Researcher: The site on this target, a DUF3006 domain-containing protein from Bacillales, mixes charged side chains with tyrosines and aliphatic groups across helices, loops and a strand. How does a nanobody satisfy such varied chemistry?

The target sequence is MGVIFTDYGIEISIENGRYFLNYDEGELVPQFRTIEITFEEAEKAKLSPKDAYEVIIAFQNKELREKMKNNE

The starting nanobody is QVQLAETGGGLVQPGGARTLSCAASESSFNIILMGWYRQAPGKPRELVAEIVSERFIRYGDSLKGRFTISRDNAANTVNLQMNNLAPEDTALYYCNALVFRRGGPHRYWGQGTQVTVSS

The two are predicted to dock like this:
Amino acid sequence: MGVIFTDYGIEISIENGRYFLNYDEGELVPQFRTIEITFEEAEKAKLSPKDAYEVIIAFQNKELREKMKNNE
Amino acid sequence: QVQLAETGGGLVQPGGARTLSCAASESSFNIILMGWYRQAPGKPRELVAEIVSERFIRYGDSLKGRFTISRDNAANTVNLQMNNLAPEDTALYYCNALVFRRGGPHRYWGQGTQVTVSS
């Protein structure tokens, strides 16, 4: 039911056994986004700001690969 | 306040190549990621590339694999190699850094360097 980690501008939460990460993806103004992550990704994201953004970028790249796969 | 100094802009012929560089005045320990955005006249600013580390790089959707970003943590510098440039790449290119500070990450921008691709 809720937030299990809040630091350095990210938030990790659990809902129904599923893990989520909230972060600001805005360039000029805040644009918060929530993405679903694994338990292992949640543990990594809690280690440091750089580790958290590695998780975020890996997700964004996975999302792009799926978008390109569906468009081919 | 973090200062970002871009270099490498200028006039390029179509099909040409150019490397942009950006140096940050902040310790690389505090810099989460660095990257490049661009803005052409009348268009919104868009992601070109951003890098946390060699294995964690994000590119903008429209680059078609022509651009490569790299980061030198020791020199606190990010480089963007641009190949096979076309008129649609004409834009003001902004260096960007996401820096960990009290209260969480803050995003900083350079003043931009102009890349113009013309026949």

Modeller: The structures here are computed, so every effect on binding is a prediction, not a measurement. Numbering is sequential along each chain, without an antibody scheme. Initially, the binder's CDR1 and CDR2 loops lie against the target's helical residues, while CDR3 and part of the framework also reach its loops.

Researcher: The first step pairs F29->Y in CDR1 with R58->N in CDR2. F29 grazes target K50, and R58 rests against target Q60. Is the interaction likely to be reinforced?

Modeller: No, it is predicted to be undermined, with no reliable binding pose. Asparagine may be too short to reach Q60, but the two mutations can't be judged separately.

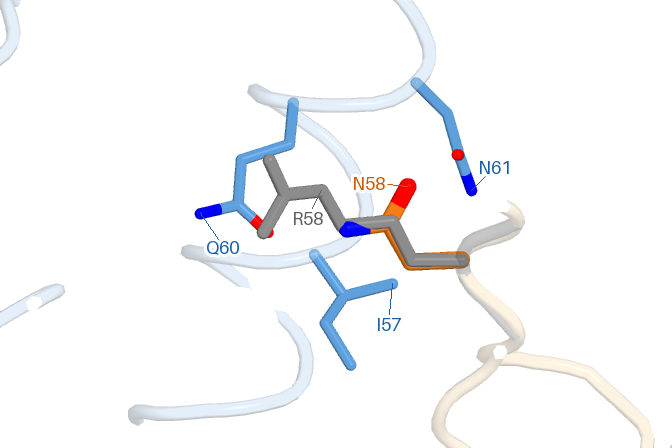
R58->N overlaid on the earlier pose near target I57, Q60 and N61, with the old side chain gray, the new orange and target residues blue. Only one of the repeated predictions is pictured each time, with dashes for its possible hydrogen bonds; the text follows the consensus of the predictions, so the two can differ.

Researcher: L33 in CDR1 lightly brushes target Y53 and I57. Does L33->V hold the target more firmly than the current lead, our starting design?

Modeller: No, less firmly in the prediction, and the placement becomes uncertain. Such marginal contacts don't explain the loss.

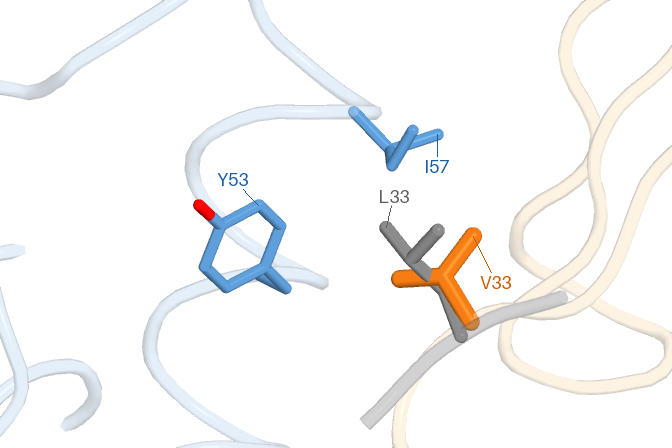
L33->V beside target Y53 and I57.

Researcher: In CDR3, L98 sits against target Y53. Does L98->F reduce the hold?

Modeller: Yes, the predicted hold is reduced, and no clear pose emerges. Aromatic rings can pair well, but this space may suit leucine's shape better than a broad, rigid ring.

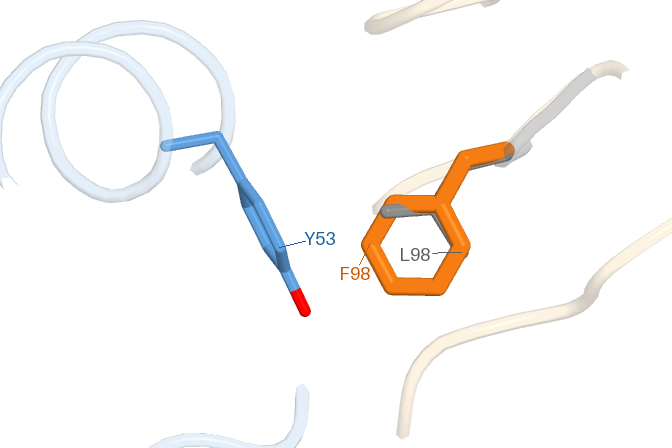
L98->F overlaid on the earlier pose beside target Y53.

Researcher: S28 in CDR1 makes a backbone hydrogen bond to target K50, and R107 in CDR3 packs against target E27. How does S28->R with R107->Y stack up?

Modeller: Behind the current lead in predicted binding, without a dependable pose. It puts a positive charge near a lysine and removes one beside a glutamate, and either could hurt.

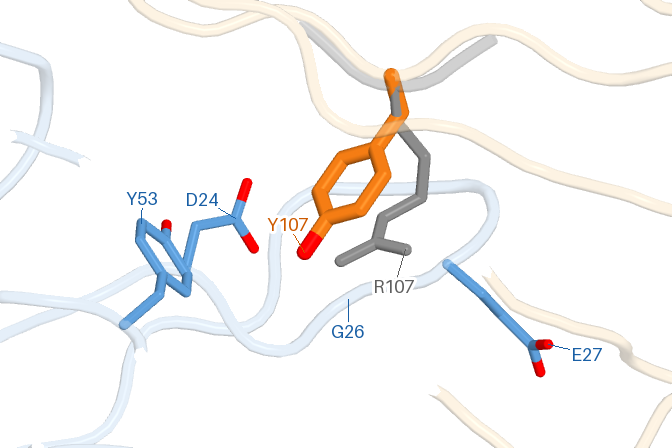
R107->Y overlaid on the earlier pose near target D24, G26, E27 and Y53.

Researcher: Take I31->V, I57->G and L98->I together. I31 in CDR1 skims target K50, the binder's I57 in CDR2 has a backbone hydrogen bond to target N61, and L98 meets target Y53. Better or worse?

Modeller: Worse; predicted binding drops and the pose is unresolved. Glycine might loosen the backbone, or isoleucine's branching might fit Y53 poorly, but no single cause is isolated.

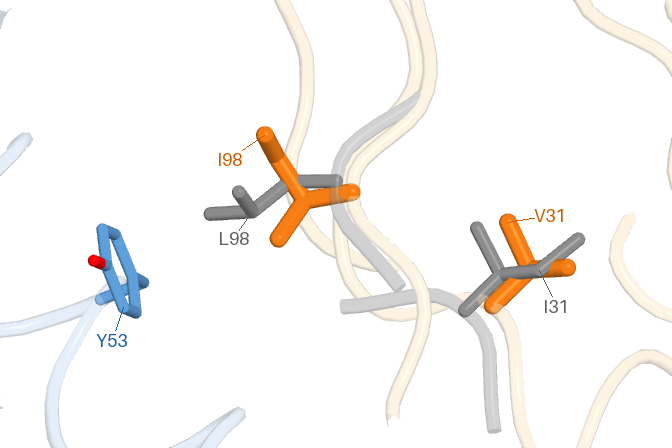
L98->I and I31->V overlaid on the earlier pose, with target Y53.

Researcher: R58 contacts target Q60, and P105 in CDR3 lies against target Y8 and G9. Are R58->G and P105->F likely to reinforce the interaction?

Modeller: No, they are expected to undermine it, and the binder finds no convincing position. One removes a contacting side chain and the other a ring that restrains the loop. Both are plausible costs.

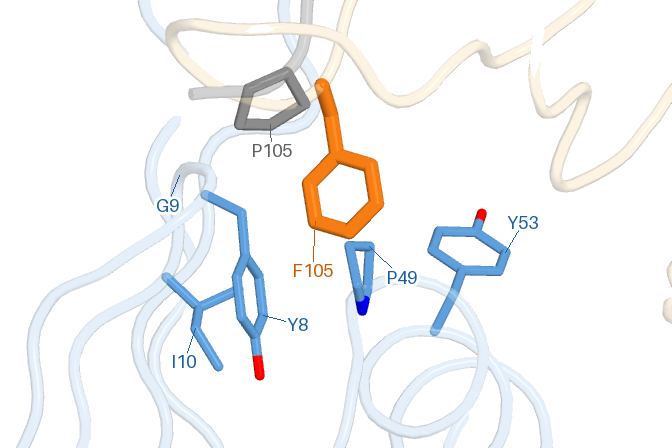
P105->F near target Y8, G9, I10, P49 and Y53.

Researcher: Does R107->N alone, replacing the arginine against target E27, leave the target bound more firmly?

Modeller: No, less firmly by prediction, with no trustworthy pose. Both replacements tried here are neutral, which suggests E27 prefers a long, positive neighbor.

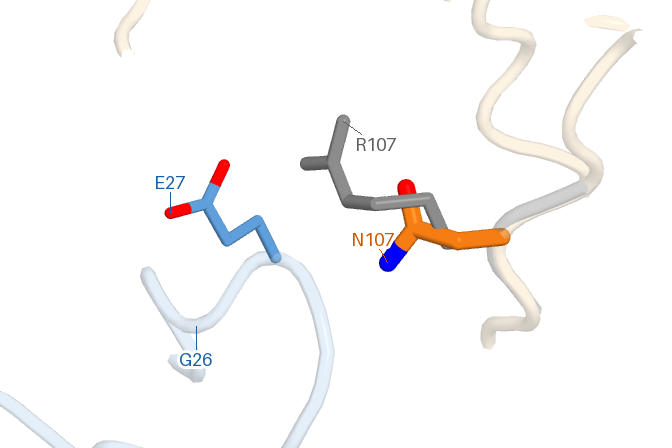
R107->N overlaid on the earlier pose near target G26 and E27.

Researcher: F56 in CDR2 covers target E54 and A58. Does F56->M reduce the hold?

Modeller: Yes, the modelled hold weakens and the docking is uncertain. A flat ring probably covers this stretch of helix better than a narrow, flexible chain.

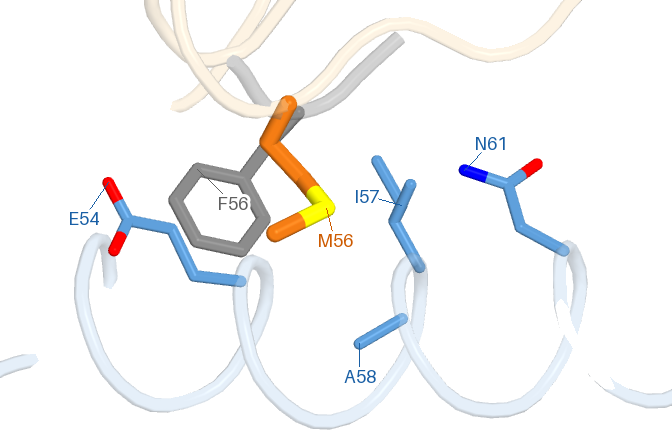
F56->M near target E54, I57, A58 and N61.

Researcher: F100 in CDR3 packs against target Y8 and P49. How does F100->M compare?

Modeller: It is predicted to come out ahead, and becomes the current lead. Methionine keeps both partners, so the contacts alone don't explain the gain. Its flexibility may let it settle more comfortably against the two rings.

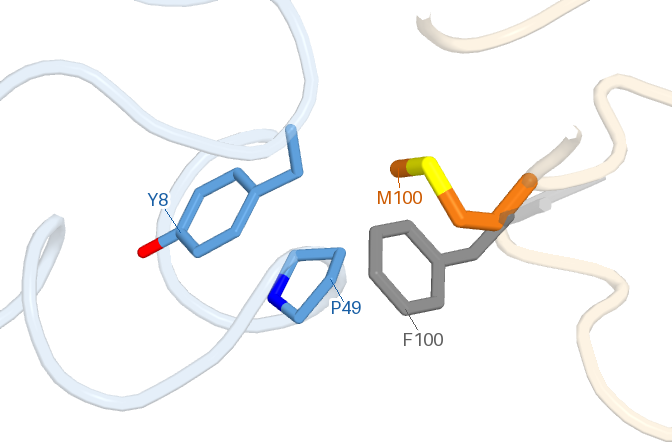
F100->M beside target Y8 and P49.

Researcher: In this lead, V52 in CDR2 nestles against target K50, Y53 and E54. I'm deciding whether to order V52->Y. Is it better or worse?

Modeller: Far worse in predicted binding, with no credible pose. Valine already has three close neighbors, so there is probably no room for tyrosine.

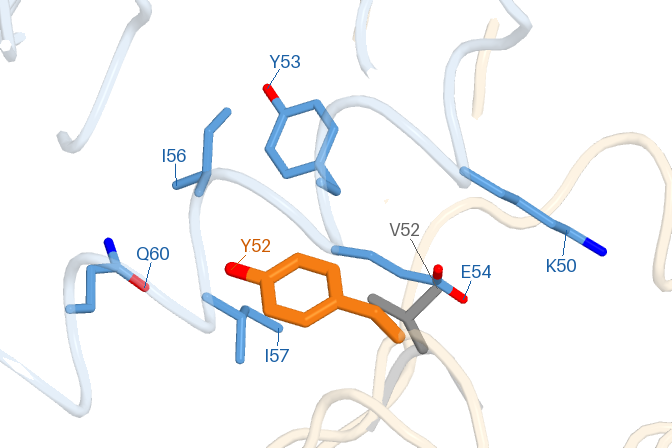
V52->Y overlaid on the earlier pose near target K50, Y53, E54, I56, I57 and Q60.

Researcher: Back at the leucine against target Y53, is L98->P likely to reinforce the interaction?

Modeller: No, it is predicted to undermine it severely, leaving the pose undefined. Proline shortens the side chain and may distort the base of CDR3. Every variant here so far is consistent with a need for leucine's shape.

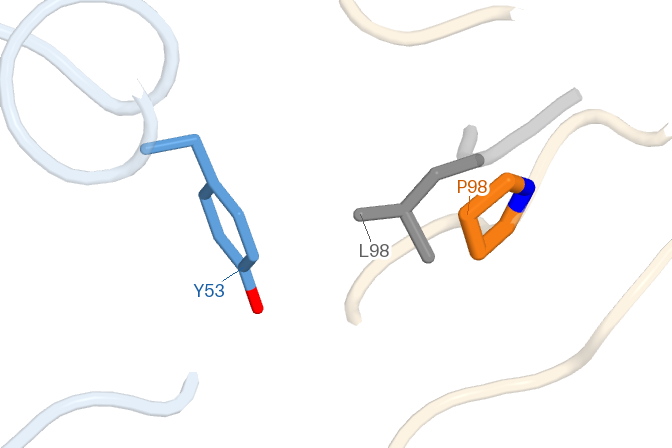
L98->P overlaid on the earlier pose beside target Y53.

Researcher: G103 and G104 in CDR3 have no steady contact with the target. Do G103->R and G104->R make it bind more firmly?

Modeller: Yes, more firmly in the prediction, and the current lead takes both. R103 forms a salt bridge with target D7 and a backbone-to-backbone hydrogen bond with target Y8, while R104 finds no stable partner. Positive charge plausibly suits this acidic target, but the pair shares the credit.

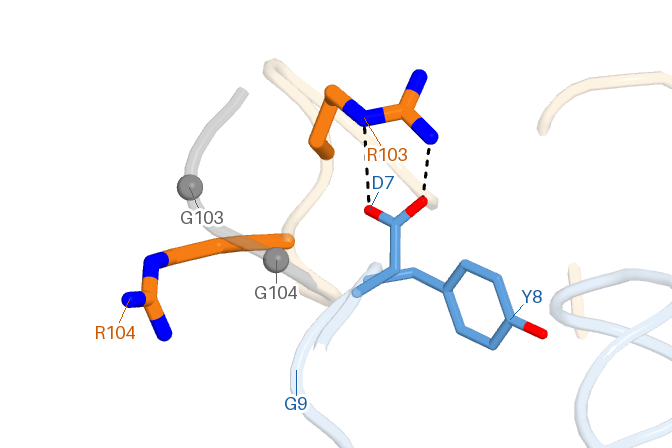
G103->R and G104->R near target D7, Y8 and G9, with the old binder overlaid on the new pose.

Researcher: L33 now packs against target Y53, and R103 engages target D7 and Y8. Does L33->F with R103->H reduce the hold?

Modeller: Yes, the predicted hold is greatly reduced. F33 still meets Y53, and H103 keeps the backbone bond while trading the salt bridge for a hydrogen bond and packing with D7. Binder P105 gains contact with Y8, and binder R71 is no longer near the like charge of target K50. None of that clearly explains so large a loss, though F33 may be too bulky.

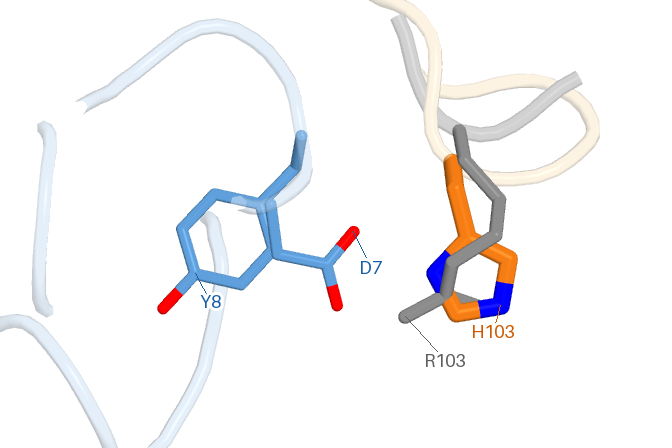
R103->H beside target D7 and Y8.

Researcher: F29 now has no steady target contact, while V52 touches target K50, Y53 and E54. How does F29->L with V52->Y stack up?

Modeller: Far behind in predicted binding, with no settled pose. V52->Y caused a large loss by itself, so crowding there is the likely reason, and we learn little about L29.

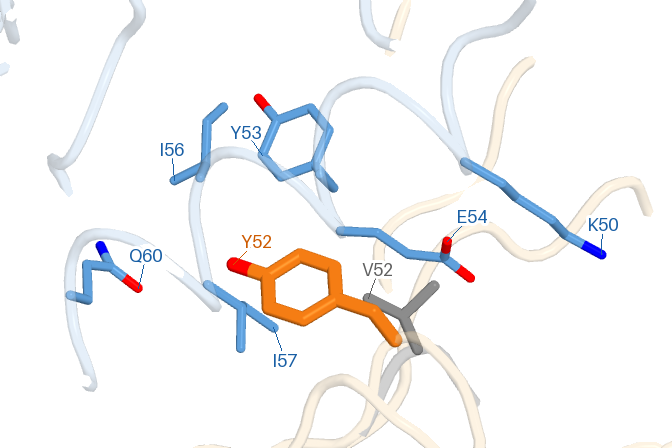
V52->Y overlaid on the earlier pose among target K50, Y53, E54, I56, I57 and Q60.

Researcher: The binder's own E54 and R55, in CDR2, make no lasting target contact. Is E54->P with R55->E better or worse?

Modeller: Neither; predicted binding is about the same, and the current lead stays. The new residues don't engage the target either, which probably explains the tolerance.

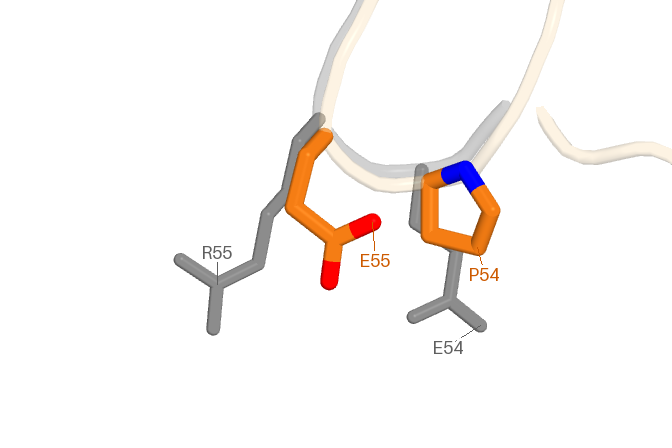
E54->P and R55->E in the binder, with no target residue close enough to draw.

Researcher: R103->G removes the arginine bonded to target D7 and Y8, keeping R104. Is the interaction likely to be reinforced?

Modeller: No, it is predicted to be left about as is, so the current lead keeps R103. Glycine only brushes target Y8 and G9, so the salt bridge appears dispensable. The earlier gain may owe more to R104, perhaps through charge or loop shape. An attractive contact isn't necessarily an important one.

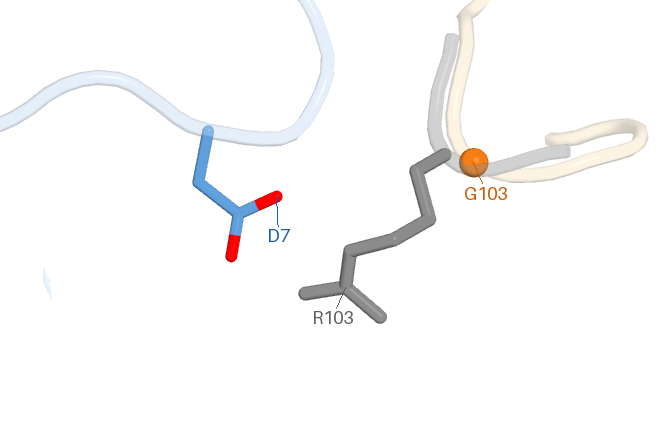
R103->G near target D7.

Researcher: Consider F29->S, L33->V and E54->P. Of these binder residues, only L33 has a steady contact, with target Y53. Is the target bound more firmly?

Modeller: Yes, more firmly by prediction, and all three enter the current lead. V33 keeps the Y53 contact, while S29 and P54 make none. Binder E50 now packs against target I57, and binder R71 no longer sits near target K50. That may reflect a better seating, although the same R71 change also accompanied a large loss. L33->V alone hurt the starting design, so its effect may depend on context, and no one mutation earns the credit.

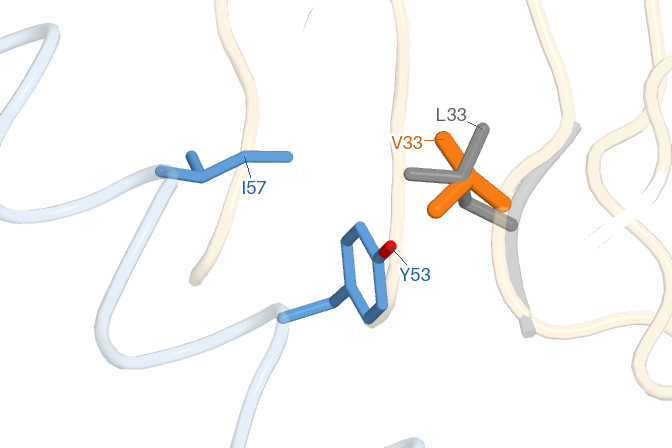
L33->V next to target Y53 and I57.

Researcher: F56 covers target E54 and A58, L98 meets target Y53, and R103 bonds to target D7 and Y8. Do F56->L, L98->R and R103->K together reduce the hold?

Modeller: Yes, the predicted hold falls sharply, and no reliable pose remains. Positions 56 and 98 have each proved sensitive alone, whereas 103 tolerates glycine. I suspect the lost ring or the charge introduced at a nonpolar contact.

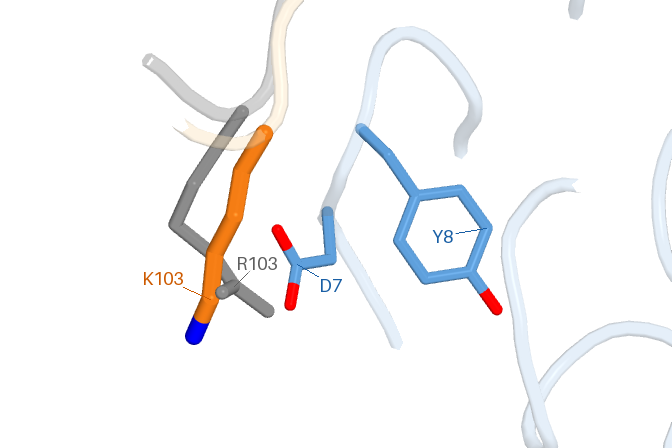
R103->K near target D7 and Y8.

Researcher: I32 in CDR1 packs against target P49 and Y53. How does I32->F stack up?

Modeller: Far behind the current lead in predicted binding, with its placement in doubt. As at 52 and 98, an aromatic ring probably overfills the space beside Y53.

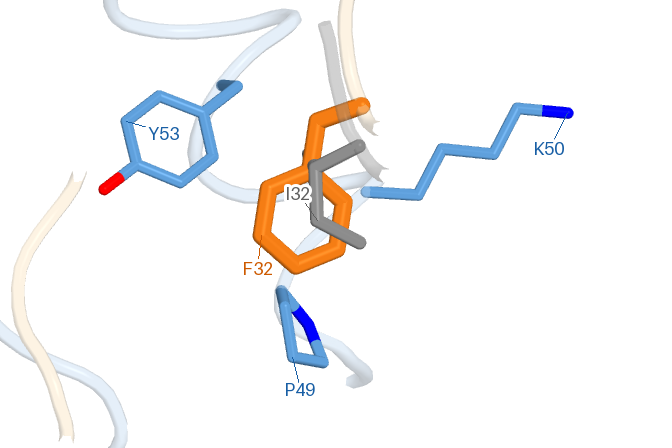
I32->F near target P49, K50 and Y53.

Researcher: Which design is best overall, and what does this target want?

Modeller: The best carries F29->S, L33->V, E54->P, F100->M, G103->R and G104->R. It is predicted to bind far better than the start, though confidence in its interface is only moderate.

Its sequence is QVQLAETGGGLVQPGGARTLSCAASESSSNIIVMGWYRQAPGKPRELVAEIVSPRFIRYGDSLKGRFTISRDNAANTVNLQMNNLAPEDTALYYCNALVMRRRRPHRYWGQGTQVTVSS

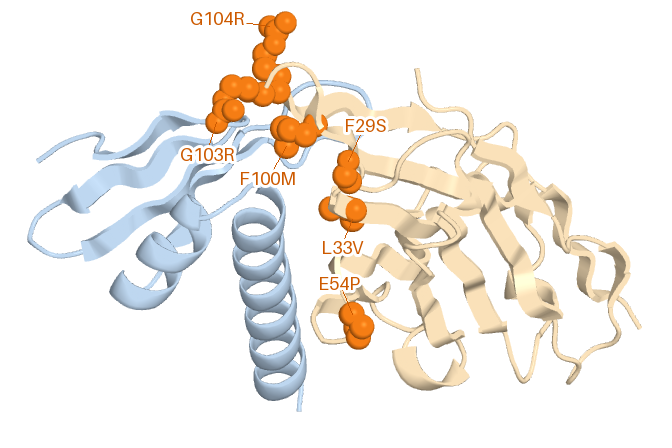
The whole final complex, with the target pale blue, the binder pale orange and side chains that differ from the start as orange spheres.

Modeller: The predictions favor surrounding target Y53 with modest aliphatic side chains, here binder I32, V33, V52 and L98. They favor flexible methionine at 100 against target Y8 and P49, a ring at 56 over target E54 and A58, and arginine at 107 beside target E27. Extra positive charge at the CDR3 tip looks useful, though the D7 salt bridge seems optional.

Binder S53 and the backbone of binder I57 hydrogen-bond to target E54 and N61, binder D61 pairs with target K67, and framework Y37, R45 and W109 cover target E27 and L28, but none of these is tested alone. Binder positions 29, 54 and 55 appear to allow more freedom. Above all, the predictions favor keeping aromatic bulk out of 32, 52 and 98, and probably 33, and avoiding proline at 98.